# Designing a minibinder for Clostridium thiamine diphosphokinase

A methionine on a glutamate-rich helix marked the middle of this site on Clostridium thiamine diphosphokinase, with loops and a short strand close by. A 94-residue minibinder faced it with its second and third helices.

Target sequence: MRGIVILGGDAPSLKLLKKYITDDTIIIAADSGGDCLYRYNILPTYLVGDLDSISQEALEFFMEGININVYPREKDETDGHIAVELALKSNCSEIYIFGAIGERMDHVLANIGLLKIILEFGVKGYIVDENNLIFLMKESGEIEYKKDKRLSFTAFGDTVKGLSIIGAKYPLESYDLKFGDSRTVSNEFLDKNVTVKFSSGTLLVMITFDKK

Starting binder: MRRRSREERERRIEELIEELADALPPRQREKFERLIKLLKRLMERLEESGGDEERRRQFKIKIRVVLKLMRRTVRGVRHPLIDEAVEEVEELVR

Here is the predicted structure of the unmutated complex.
Amino acid sequence: MRGIVILGGDAPSLKLLKKYITDDTIIIAADSGGDCLYRYNILPTYLVGDLDSISQEALEFFMEGININVYPREKDETDGHIAVELALKSNCSEIYIFGAIGERMDHVLANIGLLKIILEFGVKGYIVDENNLIFLMKESGEIEYKKDKRLSFTAFGDTVKGLSIIGAKYPLESYDLKFGDSRTVSNEFLDKNVTVKFSSGTLLVMITFDKK
Amino acid sequence: MRRRSREERERRIEELIEELADALPPRQREKFERLIKLLKRLMERLEESGGDEERRRQFKIKIRVVLKLMRRTVRGVRHPLIDEAVEEVEELVR
């Protein structure tokens, strides 16, 4: 099962969102993240948060939906945290988070932290918008080739020890990567998958597309 | 102390919210009246849900959300019946 979470940041376009919707998908909207779904005539499975920033028209439409369950905020958790926990409890094997990027960097940082929660459950977690695909890796693996995309890495928390980057334009061999190191920013795919190897730490991977 | 049947409570709620709507400026009144219609439909579905505890819980949650939005719509309006209306809906969904 695929989980789609839509937070209150920059809304995904219909075209982007439709690329991720499958026949086996649940959709969780947090507060104003529901507004794009209303505009697109797409019903969420779950609606979470205090529902103070969603438009009244969207709220009226969704509240009449018999198959739409509502989860108001009852603790000092963010709406994103509630939405991710709900996706995990729904046995999602992969979770895609939209609306996680916007003007407030404190929200963006908190939303990147949601990827750690997903990773700790052994689930695949991604942040997606028009220009970004962001995820964590806790062990060596491959990153699928993306034509004309940039590929950036940083440490998420602890140092990533012994990092090798193989098959990218700027290779790296057995390098201890710390957060804030610019050496691994704006790498590029060549014509094949990129292999990363490391012995410890959590690697933050960012695949980006710059507007020309 | 006063004990109300569910039906008596629902009738009182309808009376209170209609009186409150009449006290609102035109723009706020229109928004409030749409929320009244939604609240009434949710109360009907709660009554129709029978013994299905999960459906009943969800309708009660939705009613509380709508009540919160109705309270925001009347923010800054002083009316003696607002507190009673809030209390009656809260008892209905307790």
């Amino acid at each position: 099962m695929r989980g789609i979470v839509i937070l209150g940041g920059d809304a995904p376009s219909l075209k982007l969102l439709k690329k991720y919707i499958t026949d086996d998908t649940i959709i969780i909207a947090a507060d104003s993240g529901g507004d794009c779904l209303y505009r697109y005539n797409i019903l969420p499975t779950y609606l979470v948060g205090d529902l103070d920033s969603i438009s009244q028209e969207a709220l009226e439409f969704f509240m009449e939906g018999i198959n739409i369950n509502v989860y108001p905020r009852e603790k000092d958790e963010t709406d994103g945290h509630i939405a991710v926990e709900l996706a995990l409890k729904s046995n999602c094997s992969e979770i895609y988070i939209f609306g996680a990027i916007g003007e407030r960097m404190d929200h963006v940082l908190a939303n990147i932290g949601l990827l750690k929660i997903i990773l700790e459950f052994g689930v695949k977690g991604y942040i997606v918008d028009e220009n970004n695909l962001i995820f964590l890796m806790k062990e060596s693996g491959e990153i699928e080739y993306k034509k004309d995309k940039r590929l950036s890495f940083t440490a998420f928390g602890d140092t990533v020890k012994g990092l090798s980057i193989i098959g990218a334009k700027y290779p790296l061999e057995s390098y201890d990567l710390k957060f804030g190191d610019s050496r691994t920013v704006s790498n590029e795919f060549l014509d094949k998958n990129v292999t990363v190897k490391f012995s410890s730490g959590t690697l933050l991977v960012m695949i980006t597309f710059d507007k020309k | 102390m006063r004990r109300r049947s569910r039906e008596e409570r629902e009738r009182r709620i309808e009376e209170l919210i209609e009186e409150l709507a009449d006290a609102l400026p035109p723009r706020q009144r229109e928004k409030f009246e749409r929320l009244i219609k939604l609240l009434k439909r949710l109360m009907e579905r709660l009554e129709e849900s029978g013994g299905d505890e999960e459906r009943r819980r969800q309708f009660k949650i939705k009613i509380r959300v709508v009540l919160k939005l109705m309270r925001r719509t009347v923010r800054g309006v002083r009316h003696p019946l607002i507190d009673e209306a809030v209390e009656e809906v809260e008892e209905l969904v307790r």

Every structure and binding effect described here was computed, and none was measured. Each step added mutations to the baseline, meaning the best design up to that point.

## Charged edges and the central methionine

The first step, K68E/R72N, replaced two residues on binder helix 3 that formed salt bridges with target D52. The pair was predicted to be neutral and was not kept. E68 only grazed target P72, and N72 had no lasting partner. However, the binder shifted and its K31 and R34 reached D52, which may have offset the loss.

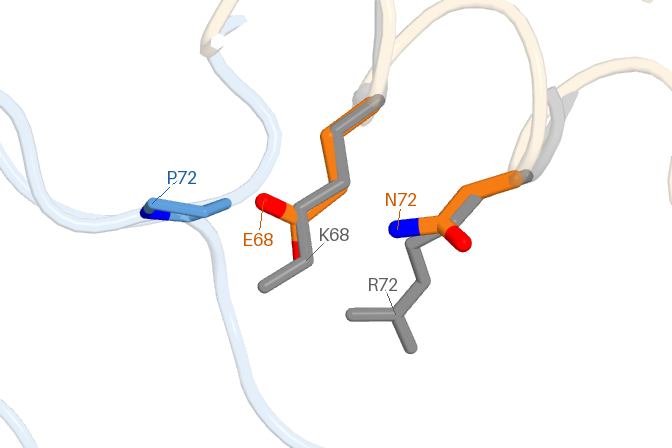
K68E/R72N near target P72, with the old binder laid onto the new pose, old side chains in gray, new ones in orange and target residues in blue. In every panel, a dashed line is a polar contact in that particular model; the text counts only contacts that most of the models share.

R41I removed a helix 2 arginine that lay against target E64 and paired with its charge. Predicted binding was far weaker, and the baseline stood. The binder could no longer be placed reliably, so the explanation is tentative: a short, branched hydrocarbon probably made a poor neighbor for glutamate.

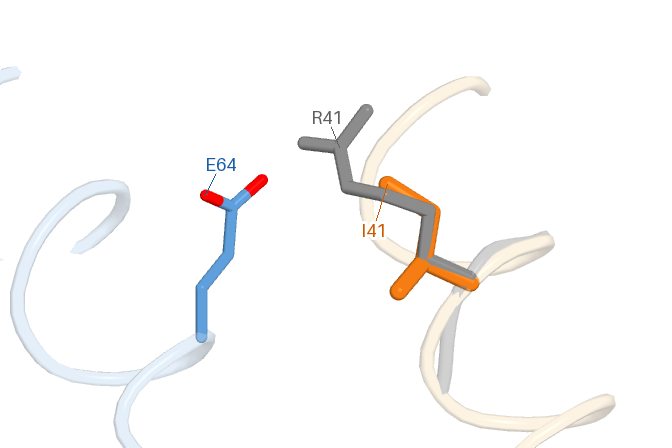
R41I beside target E64, with the variant laid onto the earlier pose.

L42W/V65W introduced two tryptophans where L42 had brushed target M63 and V65 had rested against target L51 and M63. The predicted effect was negative, so both were dropped. Yet W42 hydrogen-bonded to the M63 backbone and touched target I66, while W65 extended to target L47, V70 and P72. These added contacts did not explain the decline.

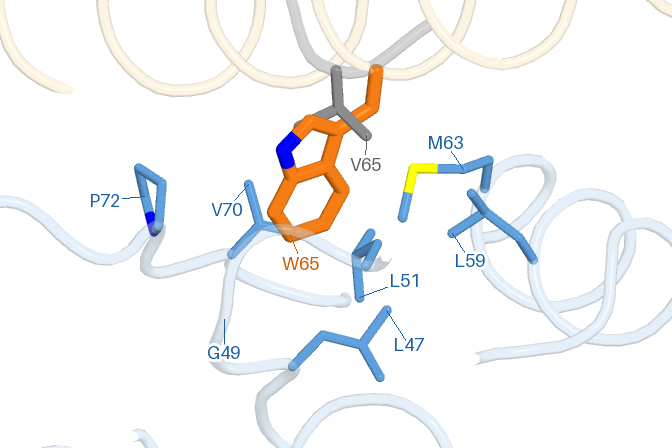
V65W among target L47, L51, M63, V70 and P72.

## Around target Q56 and the neighboring loop

K31S shortened a helix 2 lysine that only skimmed target Q56. It was predicted to improve binding and entered the baseline. S31 hydrogen-bonded to Q56, and binder R45 gained a hydrogen bond to the target E64 backbone. A defined polar contact probably served better than a glancing one.

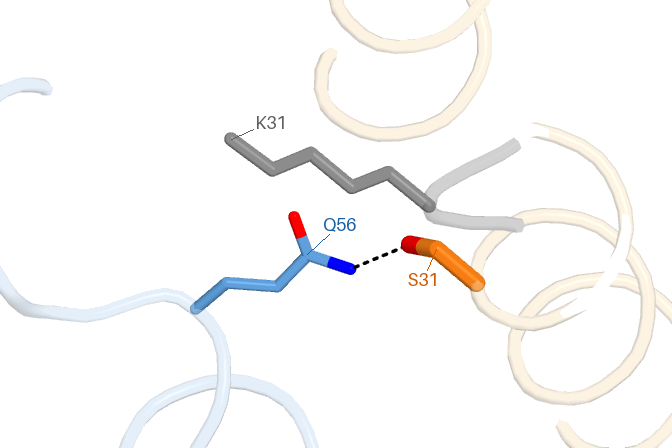
K31S next to target Q56.

In I17L/L69R, the helix 1 isoleucine had no stable target contact, while L69 on helix 3 leaned on target Q56 and L59. Predicted binding was stronger, and both mutations were carried forward. L17 stayed off the interface. R69 still touched L59 and added hydrogen bonds to the backbone of target L51 and I54, though binder K68 lost one to target D50. Arginine can donate to several carbonyls at once, making R69 the likelier contributor, but it was not tested alone.

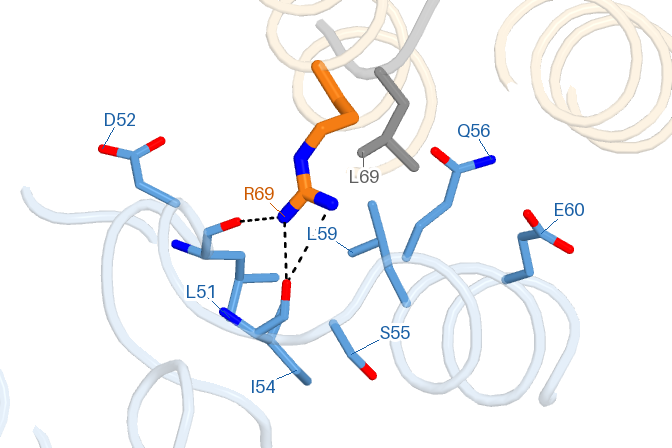
L69R with target L51, I54, Q56 and L59.

## The acidic helix and the adjacent strand

R34L/L42I changed an arginine that bridged to target E57 and E60, along with the leucine at the edge of target M63. By the model, this variant was far less likely to bind, and it was discarded. The binder moved, leaving L34 faintly touching target V70, Y71 and P72, and I42 grazing target D50. Binder R41 also lost its salt bridge. Removing a polar partner for the acidic helix may have unseated helix 2, though L42I could have contributed.

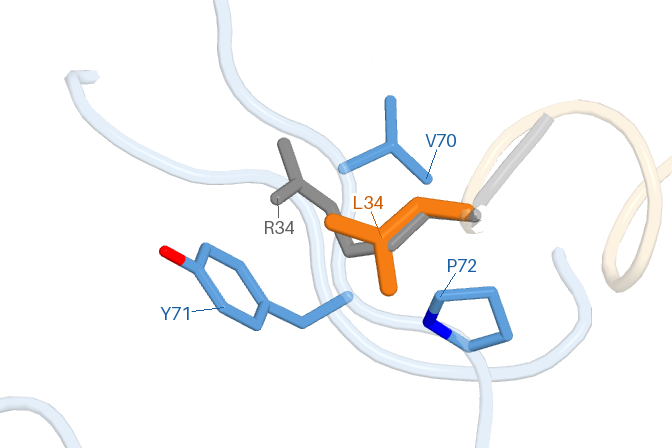
R34L near target V70, Y71 and P72, with the old binder laid onto the new pose.

E54K reversed a helix 3 charge that had no persistent target contact. Predicted binding was essentially unchanged, and the baseline kept E54. The lysine found no partner either, which probably explained the indifference.

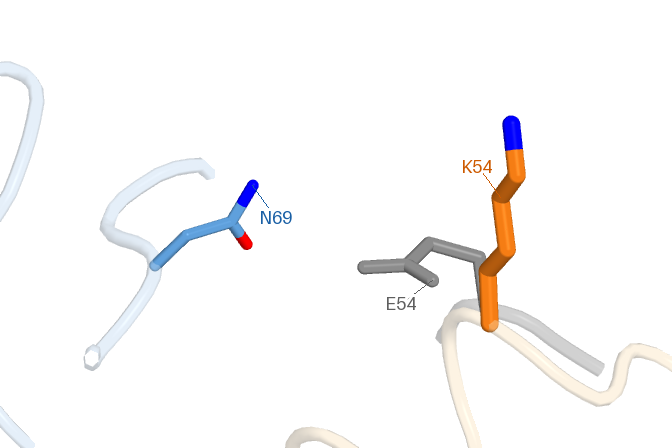
E54K with target N69.

Next came L35T/R41H, at a leucine touching target Q56 and the arginine paired with target E64. The combination was predicted to be strongly deleterious and was set aside. T35 hydrogen-bonded to Q56, but binder S31 lost its bonds to that residue. H41 touched E64 without a salt bridge, and binder K68 lost its bridge to target D52. Either mutation could have disturbed these polar contacts.

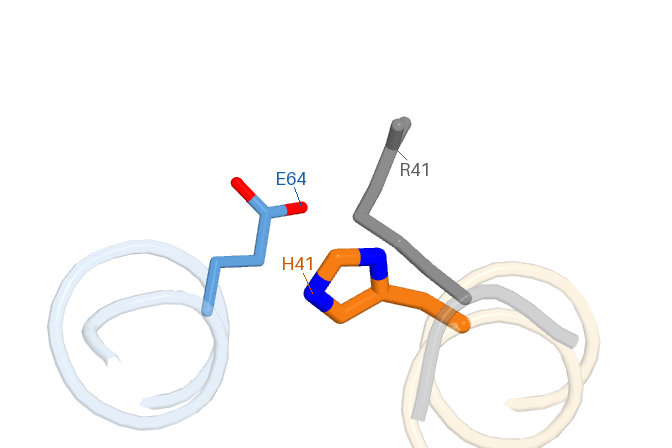
R41H beside target E64.

L38F/Q58G altered both contact helices. L38 had nestled against target E60, M63 and E64, while Q58 had touched target N69 and hydrogen-bonded to the V70 backbone. The step was predicted to impair binding severely, and neither mutation was retained. F38 kept the same neighbors, but G58 lost hold of the strand, the binder shifted, and its K68 and R72 lost their bonds to target D52. Extra bulk, the missing hydrogen bond and glycine's tendency to loosen helices were all plausible causes.

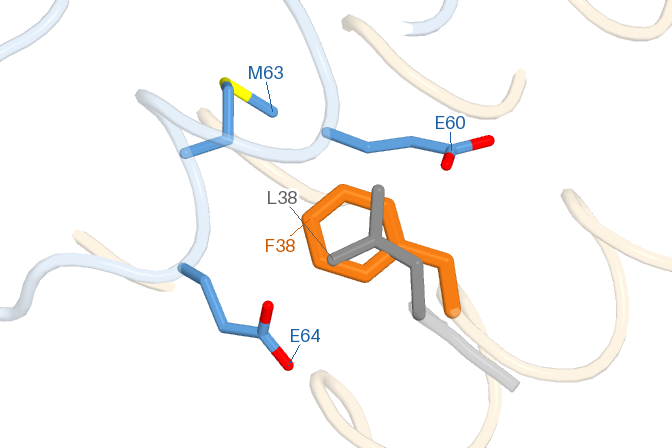
L38F against target E60, M63 and E64.

Q58H changed that same strand-facing glutamine on its own. The predicted effect was negligible, so Q58 stayed. H58 hydrogen-bonded to target N69 in place of V70, and binder K62 gained a bond to the target M63 backbone. One polar link to the strand apparently substituted for another.

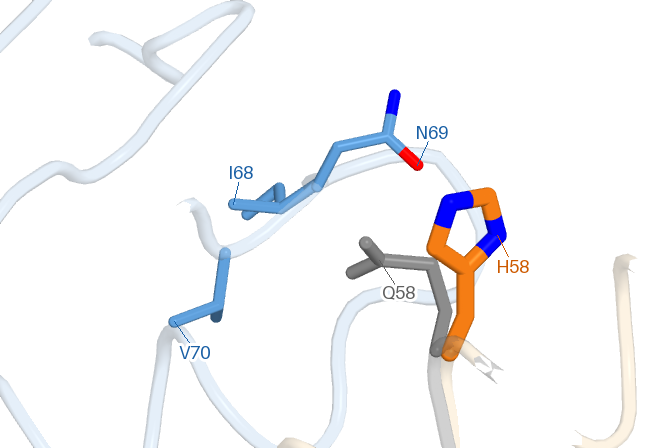
Q58H alongside target I68, N69 and V70.

S31R/L38V lengthened the serine bonded to target Q56 and trimmed the leucine lying on target E60, M63 and E64. Together they were predicted to be beneficial, and they joined the baseline. R31 preserved the hydrogen bonds to Q56, lay along its side chain and added a salt bridge to target E57. V38 gave up M63, which binder V65 and V66 now contacted. The gain could have come from the new polar contacts, a closer fit of helix 3, or both. Charge alone seemed insufficient, since lysine at binder position 31 had fared worse than serine.

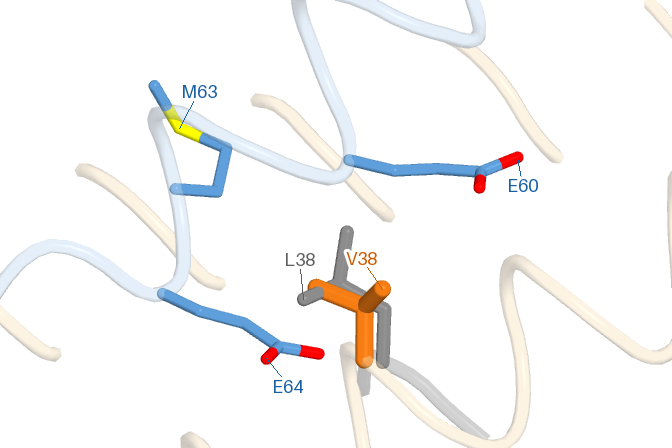
L38V against target E60, M63 and E64.

## The binder's periphery and its two contact helices

S5E/P25G changed a helix 1 serine and a loop proline, neither in regular contact with the target. The pair was predicted to be neutral and was left out. Both new residues also lay away from the interface, the likely reason they mattered little.

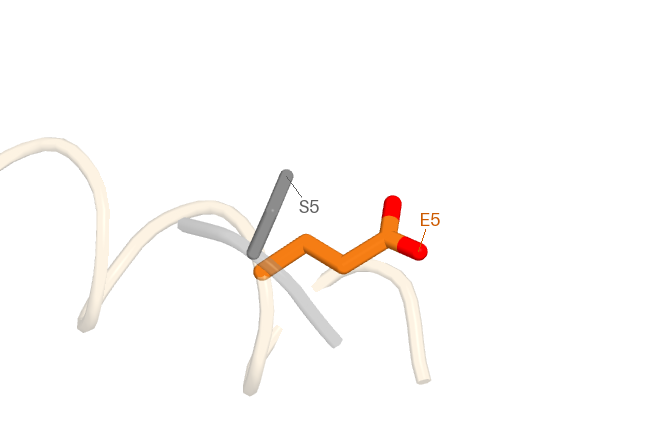
S5E, with no target residue near enough to draw.

L35E/K62M replaced the leucine beside target Q56 and a lysine that lay across target M63 and V70 while bonding to the backbone of G65 and I68. Predicted binding was much weaker, and the baseline held. No dependable arrangement of the complex emerged. Methionine cannot reproduce lysine's side-chain hydrogen bonds, and glutamate may have been repelled by the acidic helix, but the two effects could not be separated.

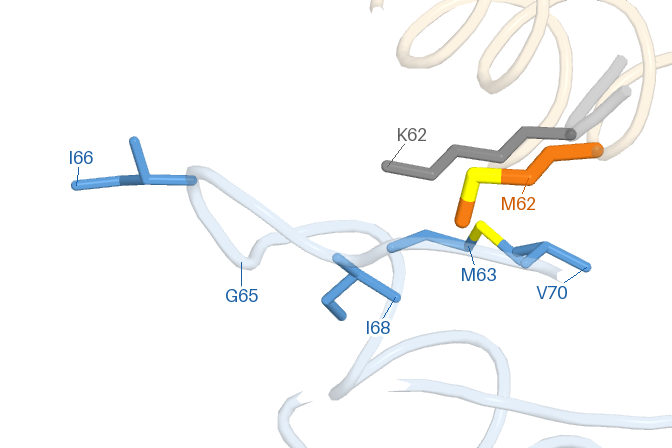
K62M with target M63, G65, I66, I68 and V70.

R34H exchanged the arginine bridging target E57 and E60 for histidine. By the model, the variant was about as likely to bind, and R34 remained. H34 lost both salt bridges but still rested on E60 and hydrogen-bonded to it, suggesting that a polar contact was enough in this baseline.

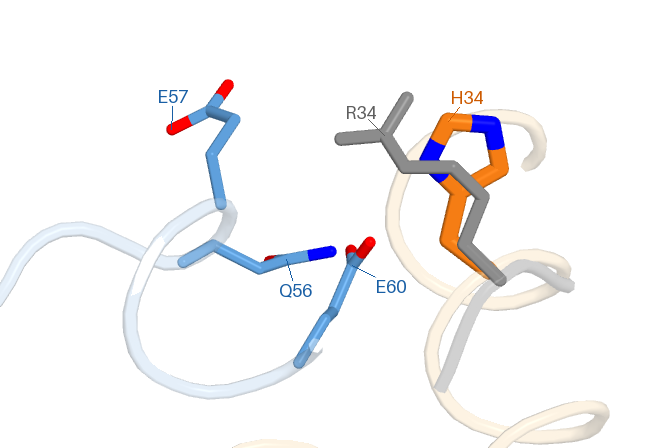
R34H near target Q56, E57 and E60.

In R41Y/V65L, the arginine had been touching target E64, by now without a salt bridge, and the valine sat among target L51, L59 and M63. The predicted effect was strongly negative, and the pair was rejected. The model found no convincing placement for the binder. Tyrosine may have suited the acidic edge poorly, or leucine may have crowded the hydrophobic patch.

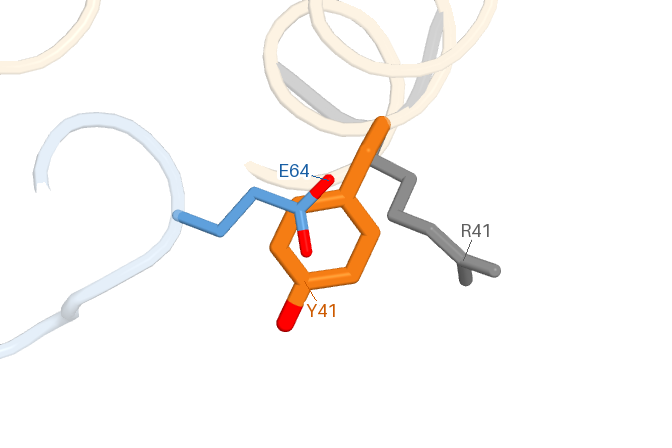
R41Y beside target E64, with the variant laid onto the earlier pose.

V66L enlarged a helix 3 valine that touched target M63. Predicted binding hardly changed, and V66 was retained. L66 made no lasting target contact, so this particular contact with the methionine was probably dispensable.

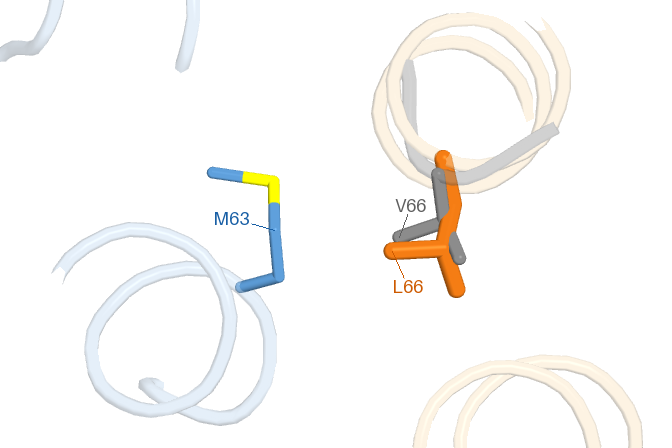
V66L near target M63.

## The interface as a whole

The best design was the baseline established by S31R/L38V. It carried I17L/K31R/L38V/L69R relative to the start, and its predicted binding was far stronger, with a confidently modelled interface.

Final binder: MRRRSREERERRIEELLEELADALPPRQRERFERLIKVLKRLMERLEESGGDEERRRQFKIKIRVVLKRMRRTVRGVRHPLIDEAVEEVEELVR

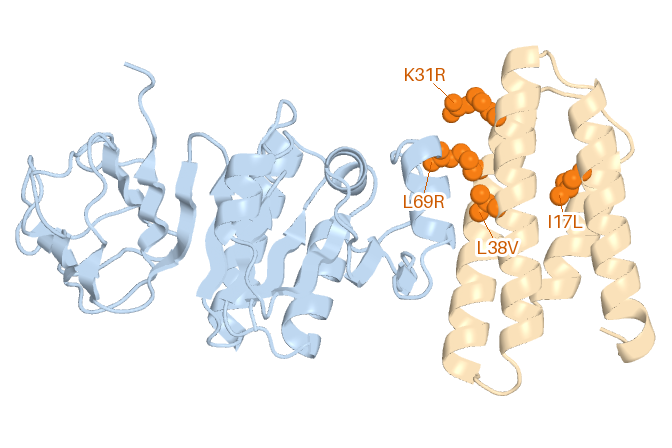
The final complex, with the target in pale blue, the binder in pale orange and side chains that differ from the start as orange spheres.

The predictions favored compact hydrophobic residues surrounded by hydrogen-bond donors, many of them positively charged. On binder helix 2, that meant R31 for target Q56 and E57, arginine or histidine at position 34 for target E60, and R41 against target E64, with L35 and V38 providing nonpolar contact. Every variant lacking R41 fared far worse, although only R41I isolated that position.

On binder helix 3, the favored design placed V65 against target L51, L59 and M63, with K62 and R69 reaching the backbone of the flanking target loops. Either glutamine or histidine at binder position 58 served the target strand. The binder's salt bridges to target D52 were replaceable in the starting design, and changes confined to its periphery made little difference.

The predictions argued against isoleucine at binder position 41. With less certainty, because the mutations came in pairs, they also disfavored nonpolar residues at 34 and 62, larger side chains at 38 and 65, polar or acidic residues at 35, and glycine at 58.